# Substitutions at an antibody interface with an IclR-type helix-turn-helix protein

The site on this target, an HTH iclR-type domain-containing protein from Chloroflexota, mixes aromatic and aliphatic side chains with charged and polar ones. A binder has to cover the nonpolar surface without stripping water from polar groups that it cannot pair. The binder here is an antibody Fv. All structures and outcomes are computed predictions, and none comes from a binding experiment.

Target sequence: MGRKQDDRRLDEILAAILRQSEQKAGSIATQLGLDDKTIQRALVQLEDRGDLLFQDDKGRLSWFGQRK

Starting design: VH: EVQLVQSGAEVKKPGESLKISCKGSGYTFNSYAIGWVRQMPGKGLEWMGYILPGNGITRYSEKFKVQVTISADKSISTAYLQWSSLKASDTAMYYCARYNYGINGGPTLDVWGQGTLVTVSS VL: DIVMTQTPLSLSVTPGQPASISCRSSQSVVFPPDFTVLHWYLQKPGQSPQLLIYEASNRFSGVPDRFSGSGSGTDFTLKISRVEAEDVGVYYCMQNLEVPVTFGQGTKVEIK

Backbone model:
Amino acid sequence: MGRKQDDRRLDEILAAILRQSEQKAGSIATQLGLDDKTIQRALVQLEDRGDLLFQDDKGRLSWFGQRK
Amino acid sequence: EVQLVQSGAEVKKPGESLKISCKGSGYTFNSYAIGWVRQMPGKGLEWMGYILPGNGITRYSEKFKVQVTISADKSISTAYLQWSSLKASDTAMYYCARYNYGINGGPTLDVWGQGTLVTVSS
Amino acid sequence: DIVMTQTPLSLSVTPGQPASISCRSSQSVVFPPDFTVLHWYLQKPGQSPQLLIYEASNRFSGVPDRFSGSGSGTDFTLKISRVEAEDVGVYYCMQNLEVPVTFGQGTKVEIK
């Protein structure tokens, strides 16, 4: 149950990145009712899962596909 | 207006080095990845790799990983594609393109440079 | 790698008639739950490629509504309801779900 729950939260965060450009991690956290530590841990988990992320100088997130 | 302007056409001999450039303007260069795409004469499009100029991270297609180097100088909003030793089989048109995110269902290649024709012949 | 296969590779169309181009991927290009990372590009003669359709079905800015995209999973179609002279060129599908990014072989559209 924890693994499916984690993937669902990660998918929600990624969907928020994809749905609306130029969002910062803090804005996504507020949108989803998550605290700052939870969103930052999720970004690491997305990278570990193979999601290729970039955060620019203003903290805006983007996704560039998945690695194998 | 967002633009990518590439360096001019090159005529080279096998074994020579080459570095071609792609200069971005009209947007925040460091916030968007730049991809490189090869088109051999009369052939389709082949993705070579990208760079994230903001942090310098690159990824390569395995086909090109040892053949080229992708780099950027973010202080002048310029990405580069470089060969240490050209082969005749490197003869192609080379495009840079900006990745987009979010609004365009990223990642897409939404703005393309005009292309740099590289001809390698003895 | 995800292989993208286009059919036909060449298409000769009478002006004003419809055209249809198929693109098939070797595996799903849908990121769950429903985000499709499949895009269409047009390369007109002597020009750089330009984005035409993103996420399988959304027209990019400035693209005429005679262009439409559809499909899901592994099977995608680009349609031009009435081909015009300015639509001549090579059409490519592209997936960016998985690195390396891959293109279809291209479909050359000509006016006959």

HC and LC mark the antibody's heavy and light chains, and numbering runs sequentially along each chain. Initially, HC Ala33, Tyr50, Leu52 and Tyr99 surround target Phe64, while HC Pro107, LC Val37 and LC Leu97 meet target Trp63. LC Phe31 and Phe35 rest against the target helix that carries Leu18. Each variant is made from and compared with the parent, the best design up to that point.

## HC Tyr99Trp and LC Phe35Glu/Glu98Asp

This variant scores far below the parent. It yields no reliable model of the complex, so only the old contacts can be read: HC Tyr99 with target Phe64, LC Phe35 with target Leu18, and LC Glu98 with target Lys68. A larger ring beside the phenylalanine or a carboxylate beside the leucine could each be costly.

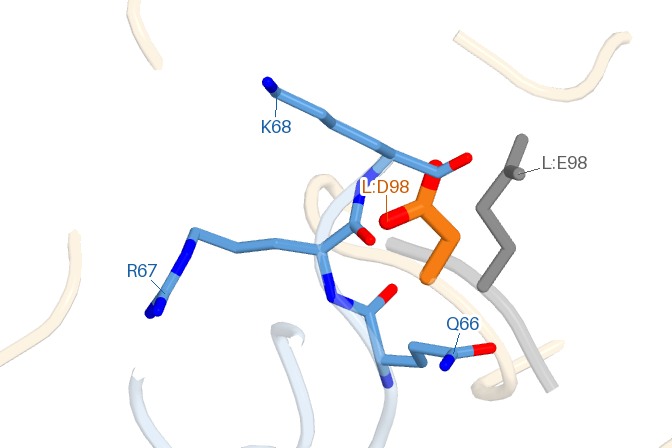
LC Glu98Asp with target Gln66, Arg67 and Lys68, showing the old side chain in gray, the new one in orange and the target's residues in blue. Dashes in these pictures mark polar contacts in a single prediction; only those that persist from model to model count as bonds in the text.

## HC Ile103Asn

HC Ile103Asn scores about level with the parent and is not kept. The isoleucine, in CDR-H3, only grazes target Ser21, and the asparagine brushes target Leu18 through Ser21 just as lightly. Neither engages firmly, which may explain why polarity matters little here.

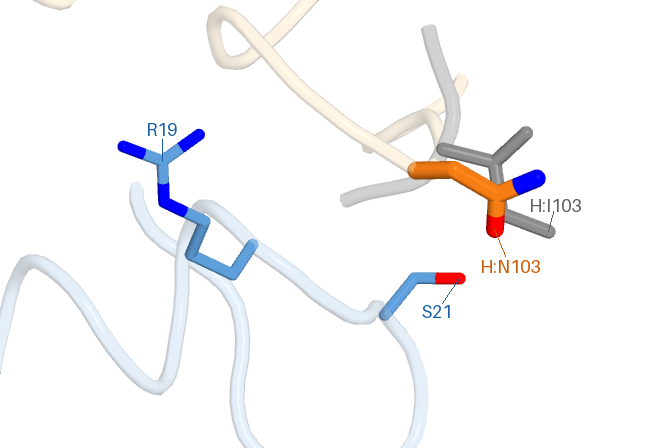
HC Ile103Asn beside target Arg19 and Ser21.

## HC Gly54Leu/Tyr101Gln/Asn104Thr

With these substitutions the antibody is predicted to bind better, and it becomes the parent. HC Leu54 lies against target Phe54, Asp56 and Asp57, where glycine hardly reached the phenylalanine. HC Gln101 keeps the tyrosine's contact with target Ser62 and exchanges Ser21 for Phe64. HC Thr104 skims target Leu18, Arg19 and Ser21, whereas the asparagine had no lasting partner.

Added cover on the two target phenylalanines plausibly outweighs the loss of hydrogen bonds from HC Ser31 to target Asp56 and Arg60, although no single substitution can be credited.

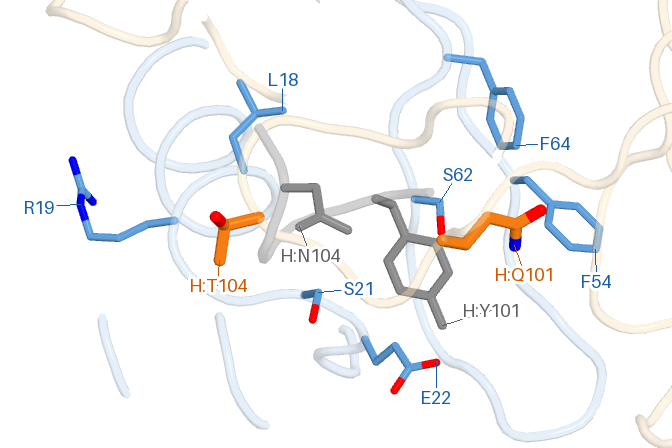
HC Tyr101Gln/Asn104Thr with target Leu18, Arg19, Ser21, Ser62 and Phe64.

## LC Phe31Lys

LC Phe31Lys scores above the parent and is carried forward. The phenylalanine covered target Leu14, Leu18 and Trp63. Lysine still lies along Leu14 and Trp63, and it adds a salt bridge to target Asp51 and a hydrogen bond to target Gln66. A hydrocarbon stem with a charged tip appears to suit this boundary between nonpolar and polar surface, despite the nearby positive charge of target Arg49. Elsewhere, HC Thr104 settles against target Arg19 and LC Leu97 against target Gln66.

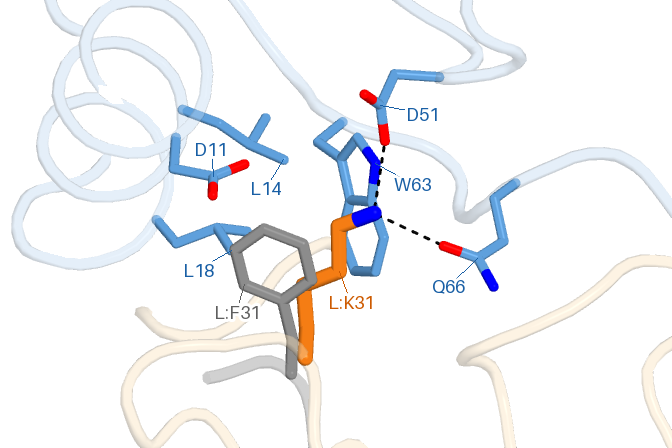
LC Phe31Lys among target Leu14, Leu18, Asp51, Trp63 and Gln66.

## HC Tyr99Lys/Ile103Leu/Pro107His

Predicted binding is far worse for this combination. HC Lys99 retains contact with target Phe64 and bonds to the target Trp63 backbone, but it brings a charge to an aromatic surface. HC His107 meets target Leu18 where proline met Phe64, and HC residue 103 stays peripheral. The backbone hydrogen bond from HC Gly105 to target Leu18 disappears, as do contacts of HC Thr104 and LC Phe35 with target Arg19, suggesting a poorer fit along the helix.

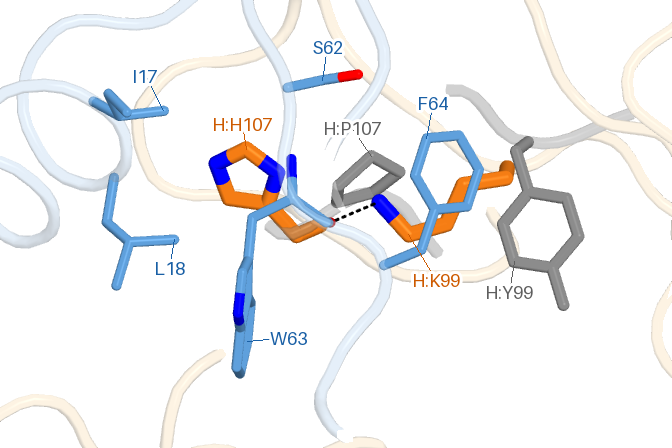
HC Tyr99Lys/Pro107His with target Leu18, Trp63 and Phe64.

## HC Tyr99Phe

On its own, HC Tyr99Phe scores below the parent. Either ring contacts target Phe64, but HC Tyr50 now loses that residue while HC Pro107 gains target Trp63. The tyrosine hydroxyl shows no hydrogen bond to the target, so its role may be indirect, perhaps in positioning the surrounding side chains.

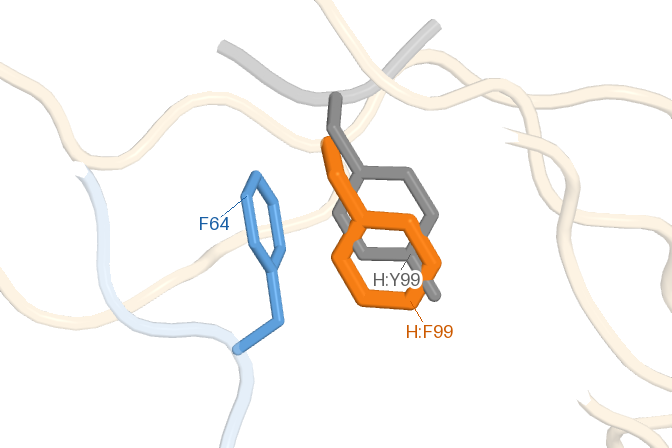
HC Tyr99Phe next to target Phe64.

## HC Ser31Leu/Tyr32Lys/Arg59Met and LC Leu97Ser

This variant is predicted to bind worse than the parent. Two marginal positions gain contacts, HC Leu31 with target Asp56 and HC Lys32 through a salt bridge to target Glu22. HC Met59 takes over the arginine's contact with target Leu52.

LC Ser97 keeps the backbone hydrogen bond to target Gln66 but lacks the leucine's packing against Trp63 and Gln66. Contacts with target Leu14, Ala15 and Arg19 also lapse. These losses may outweigh the gains, which include new hydrogen bonds to target Ser21 and Phe64.

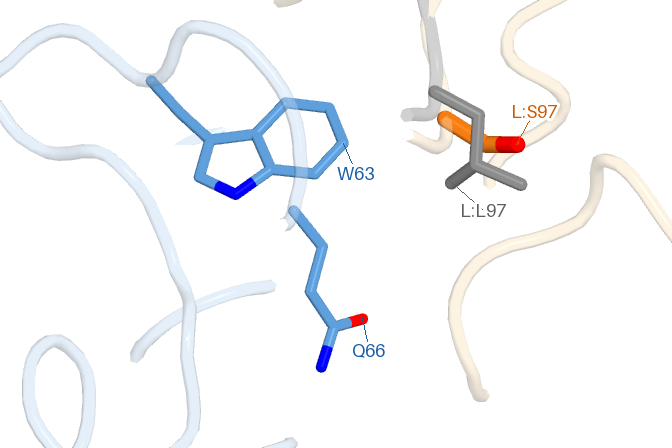
LC Leu97Ser with target Trp63 and Gln66.

## HC Gly106Ile/Pro107Ala and LC Asp34Glu/Val99Leu

Together these score above the parent, and all are retained. HC Ile106 rests on target Leu18 and Trp63, which glycine scarcely reached. HC Ala107 preserves the contact with target Phe64, and both it and HC Gly105 gain backbone hydrogen bonds with target Trp63. Replacing proline frees a backbone NH and relaxes the loop's geometry, which may allow this pairing.

LC Leu99 repeats the valine's contacts with target Leu52 and Gln66, LC residue 34 remains unengaged, and HC Thr104 loses target Arg19. The contacts point to CDR-H3 as the source of the gain, but its substitutions are not tested alone.

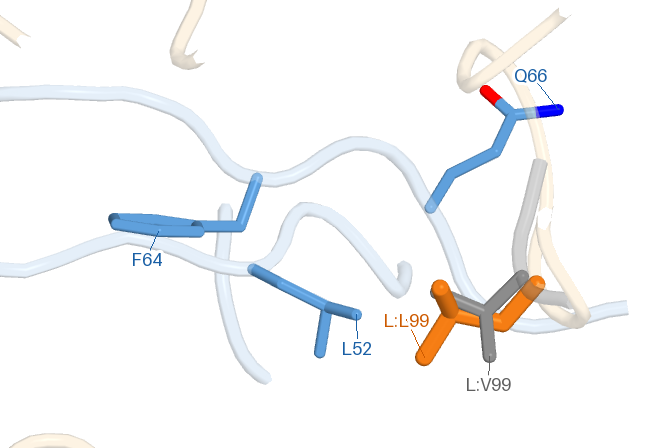
LC Val99Leu with target Leu52, Phe64 and Gln66.

## HC Arg59Tyr/Tyr99Trp and LC Val37Trp

The resulting design scores far below the parent. Each new ring keeps its predecessor's target partner: Leu52 for HC Tyr59, Phe64 for HC Trp99 and Trp63 for LC Trp37. HC Tyr59 also reaches target Arg67, and LC Trp37 reaches target Leu18. However, HC Gly105 loses its backbone hydrogen bonds to target Leu18 and Trp63, and HC Ile106 leaves Leu18. The added bulk probably displaces CDR-H3.

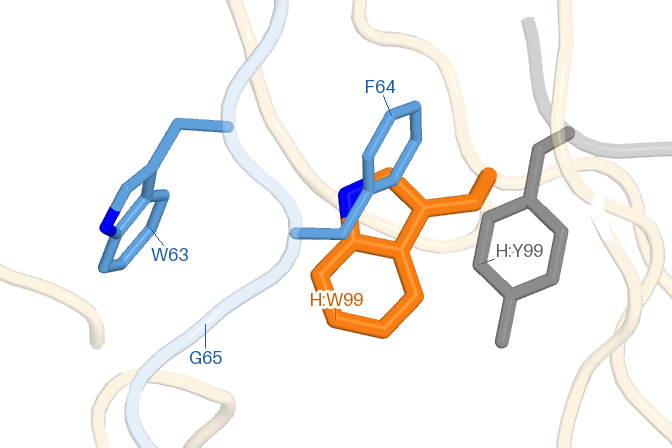
HC Tyr99Trp beside target Trp63, Phe64 and Gly65.

## HC Thr104Ser and LC Glu34Tyr/Phe35Leu

These changes give worse predicted binding. LC Phe35 spans target Ala15, Leu18 and Arg19, whereas leucine reaches only Leu18. HC Ser104 and LC Tyr34 make only glancing contacts, and both HC Gly105 and HC Ile106 lose their interactions with target Leu18. Thinner coverage of the helix is a likely cause.

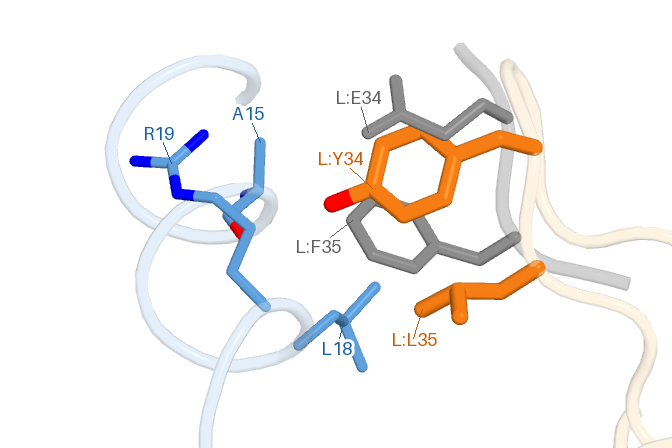
LC Glu34Tyr/Phe35Leu with target Ala15, Leu18 and Arg19.

## HC Tyr99Asp/Gly102Arg/Ile106Arg and LC Glu98Tyr

This set scores far below the parent, and the antibody cannot be placed on the target with confidence. In the parent, HC Tyr99 and Ile106 cover target Phe64, Leu18 and Trp63, nonpolar surface on which charges would be costly to bury. HC Gly102 has a backbone hydrogen bond to target Ser21, and LC Glu98 meets target Gln66 and Lys68, so those substitutions may also contribute.

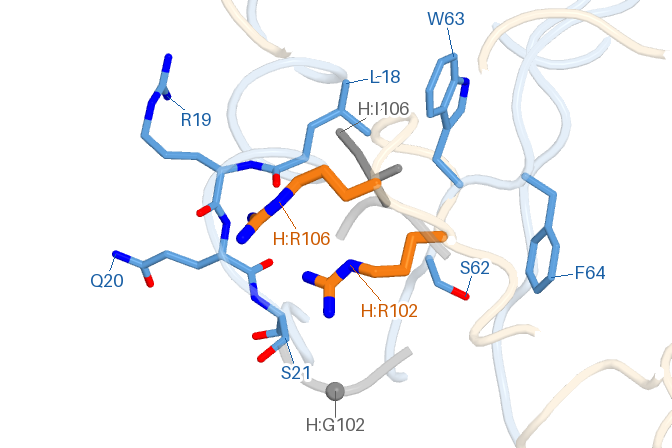
HC Gly102Arg/Ile106Arg superimposed on the parent's pose, with target Leu18, Ser21, Trp63 and Phe64.

## HC Leu52Val and LC Phe35Pro/Pro100Glu

The variant is predicted to bind far worse, with no dependable bound arrangement. Valine shortens HC Leu52, which bridges target Phe54 and Phe64 in the parent. LC Pro35 removes the aromatic ring from the target helix and constrains CDR-L1. LC Pro100 only skirts target Lys68 but may help shape CDR-L3. These possible causes cannot be separated.

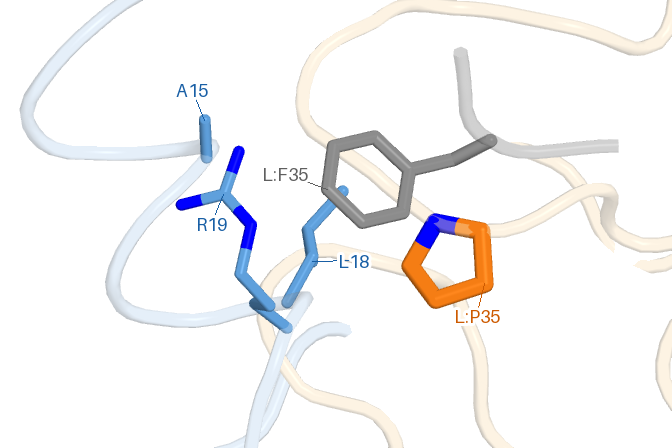
LC Phe35Pro overlaid on the parent's pose, with target Ala15, Leu18 and Arg19.

## LC Lys31Tyr

LC Lys31Tyr leaves predicted binding about unchanged, so lysine stays. Tyrosine gives up the salt bridge to target Asp51 and the hydrogen bond to Gln66. In exchange it covers target Leu14, Leu18, Trp63 and Gln66 and forms a hydrogen bond with Arg49, where lysine presented a like charge. LC Leu97 and Glu98 lose packing against target Gln66. Gains and losses seem to balance.

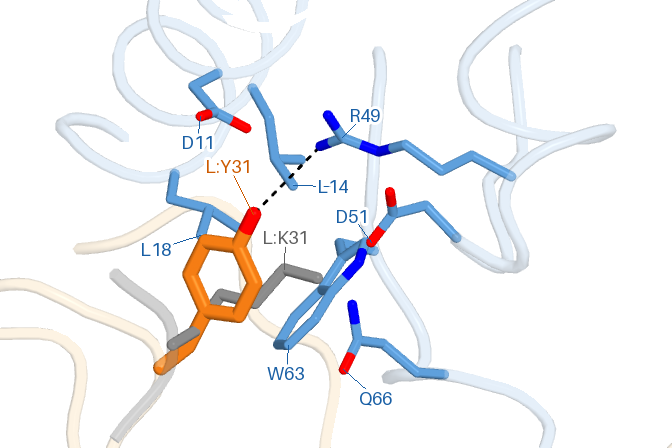
LC Lys31Tyr among target Leu14, Leu18, Arg49, Asp51, Trp63 and Gln66.

## HC Tyr50Phe

HC Tyr50Phe scores on a par with the parent and is not adopted. Both rings lie against target Phe64. The hydroxyl appears dispensable here, in contrast to that of HC Tyr99, which contacts the same target residue.

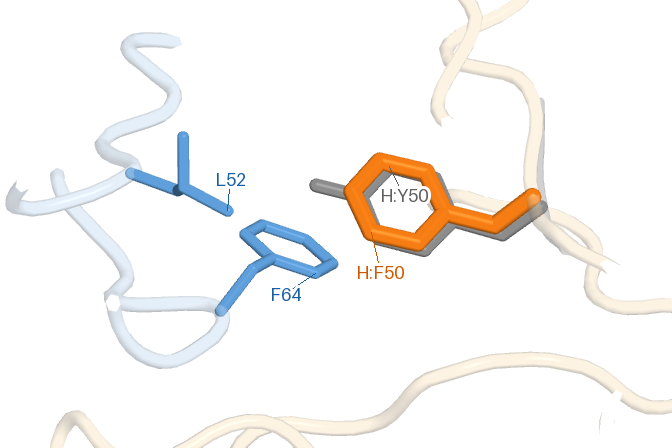
HC Tyr50Phe with target Leu52 and Phe64.

## HC Asn30Trp/Gly102Ser/Ile106Met

This variant is predicted to bind about as well as the parent, which stands. HC Trp30 replaces a faint contact at target Phe54 with a hydrogen bond to Asp57. HC Ser102 keeps the backbone bond to target Ser21 and adds a hydrogen bond to Glu22, and HC Gly105 gains one to target Gln20. HC Met106 holds target Trp63 but loses Leu18. The new bonds may merely offset that loss, or may add little because they compete with water.

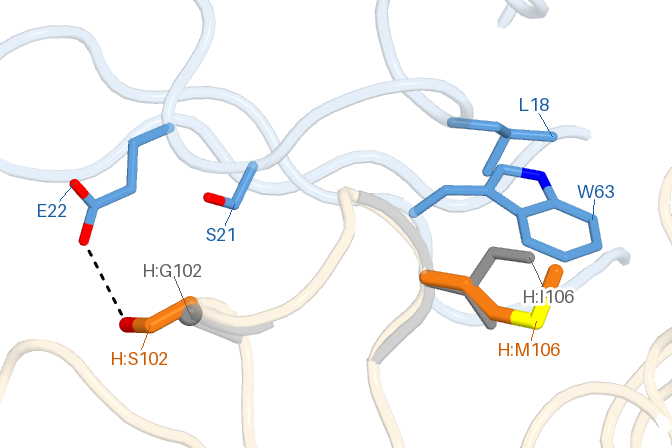
HC Gly102Ser/Ile106Met with target Leu18, Ser21, Glu22 and Trp63.

## HC Ile103Leu/Ile106Gln and LC Lys31Thr/Glu98Thr

With these substitutions the design scores far below the parent. LC Thr31 only grazes the target's nonpolar patch and lacks the lysine's bonds to target Asp51 and Gln66, probably because it is too short. HC Gln106 keeps target Trp63 but loses Leu18. LC Thr98 retains target Lys68, yet both it and LC Leu97 lose packing against target Gln66. HC residue 103 is marginal as before, so the decline likely reflects losses at the other positions.

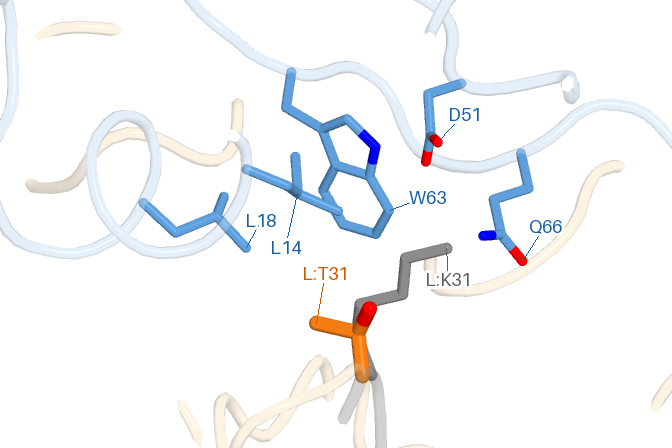
LC Lys31Thr with target Leu14, Leu18, Asp51, Trp63 and Gln66.

## HC Leu52Gln/Ile103Gly and LC Pro32Leu

Predicted binding is essentially the same, and the parent is retained. HC Gln52 keeps target Phe54 but loses Phe64, and HC Ile106 slips off target Leu18. In apparent compensation, HC Gly103 forms a backbone hydrogen bond with target Ser21, and HC Gln101 engages target Ser21 and Glu22. LC Leu32 also reaches target Asp11, Leu14 and Ala15, where proline had no stable contact.

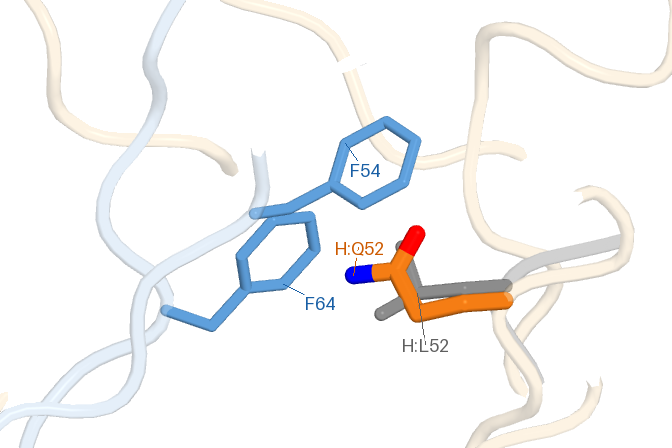
HC Leu52Gln beside target Phe54 and Phe64.

## HC Asn55Lys/Ile103Gln/Ala107Trp and LC Glu98Tyr

This combination scores far below the parent, for reasons the contacts do not make clear. HC Trp107 still meets target Phe64 and bonds to the Trp63 backbone, though no longer through its own backbone. HC Lys55 loses a faint contact with target Phe54, HC Gln103 gains a backbone bond to target Ser21, and LC Tyr98 keeps target Gln66 and Lys68. Crowding by the tryptophan may contribute, as may the approach of HC Arg59 to target Arg67.

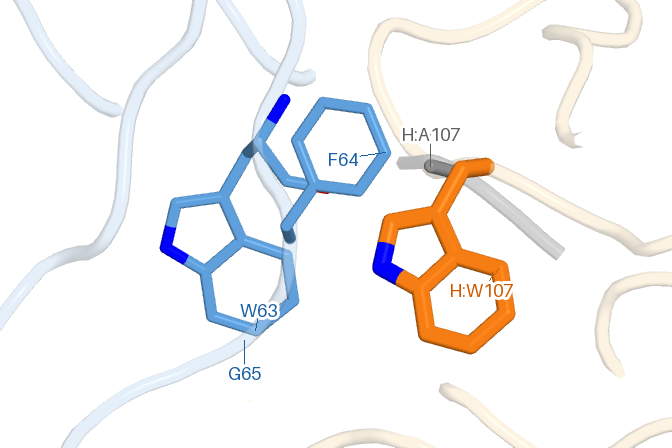
HC Ala107Trp with target Trp63, Phe64 and Gly65.

## HC Gly54Leu/Tyr101Gln/Asn104Thr/Gly106Ile/Pro107Ala and LC Phe31Lys/Asp34Glu/Val99Leu

These accumulated substitutions define the best design. It scores far above the starting antibody, and its interface is modelled with confidence.

Final design: VH: EVQLVQSGAEVKKPGESLKISCKGSGYTFNSYAIGWVRQMPGKGLEWMGYILPLNGITRYSEKFKVQVTISADKSISTAYLQWSSLKASDTAMYYCARYNQGITGIATLDVWGQGTLVTVSS VL: DIVMTQTPLSLSVTPGQPASISCRSSQSVVKPPEFTVLHWYLQKPGQSPQLLIYEASNRFSGVPDRFSGSGSGTDFTLKISRVEAEDVGVYYCMQNLELPVTFGQGTKVEIK

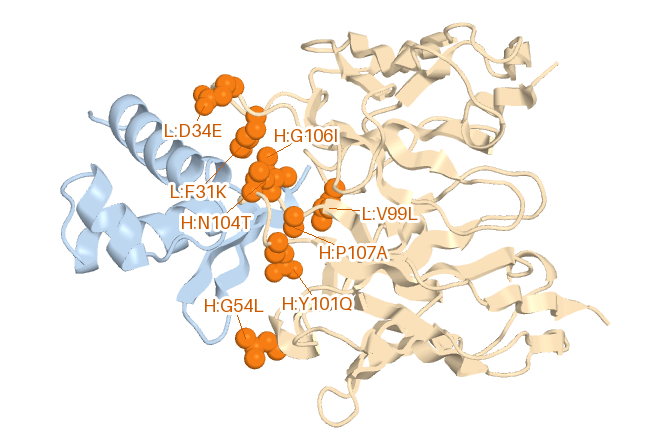
The final complex, with the target in pale blue, the antibody in pale orange and side chains that differ from the start as orange spheres.

The predictions favor a binder that covers target Leu18, Phe54, Trp63 and Phe64 with closely fitting, mostly nonpolar side chains. Around the two phenylalanines, this means tyrosine at HC 99 and either tyrosine or phenylalanine at HC 50, accompanied in the best design by HC Leu52, Leu54 and Gln101. The helix and target Trp63 are covered by aromatic LC Phe35 and aliphatic HC Ile106, LC Val37 and LC Leu97. LC 31 calls for a long side chain with a polar tip, such as lysine or tyrosine.

The favored interface also uses backbone hydrogen bonds, from the small HC Gly105 and Ala107 to target Trp63 and from LC 97 and 99 to target Gln66. HC 103 tolerates varied chemistry. The predictions disfavor removing the hydroxyl of HC Tyr99. On the less direct evidence of grouped substitutions, they also argue against charge at HC 99 or 106, added bulk at HC 99, HC 107 or LC 37, and smaller side chains at LC 31, 35 or 97.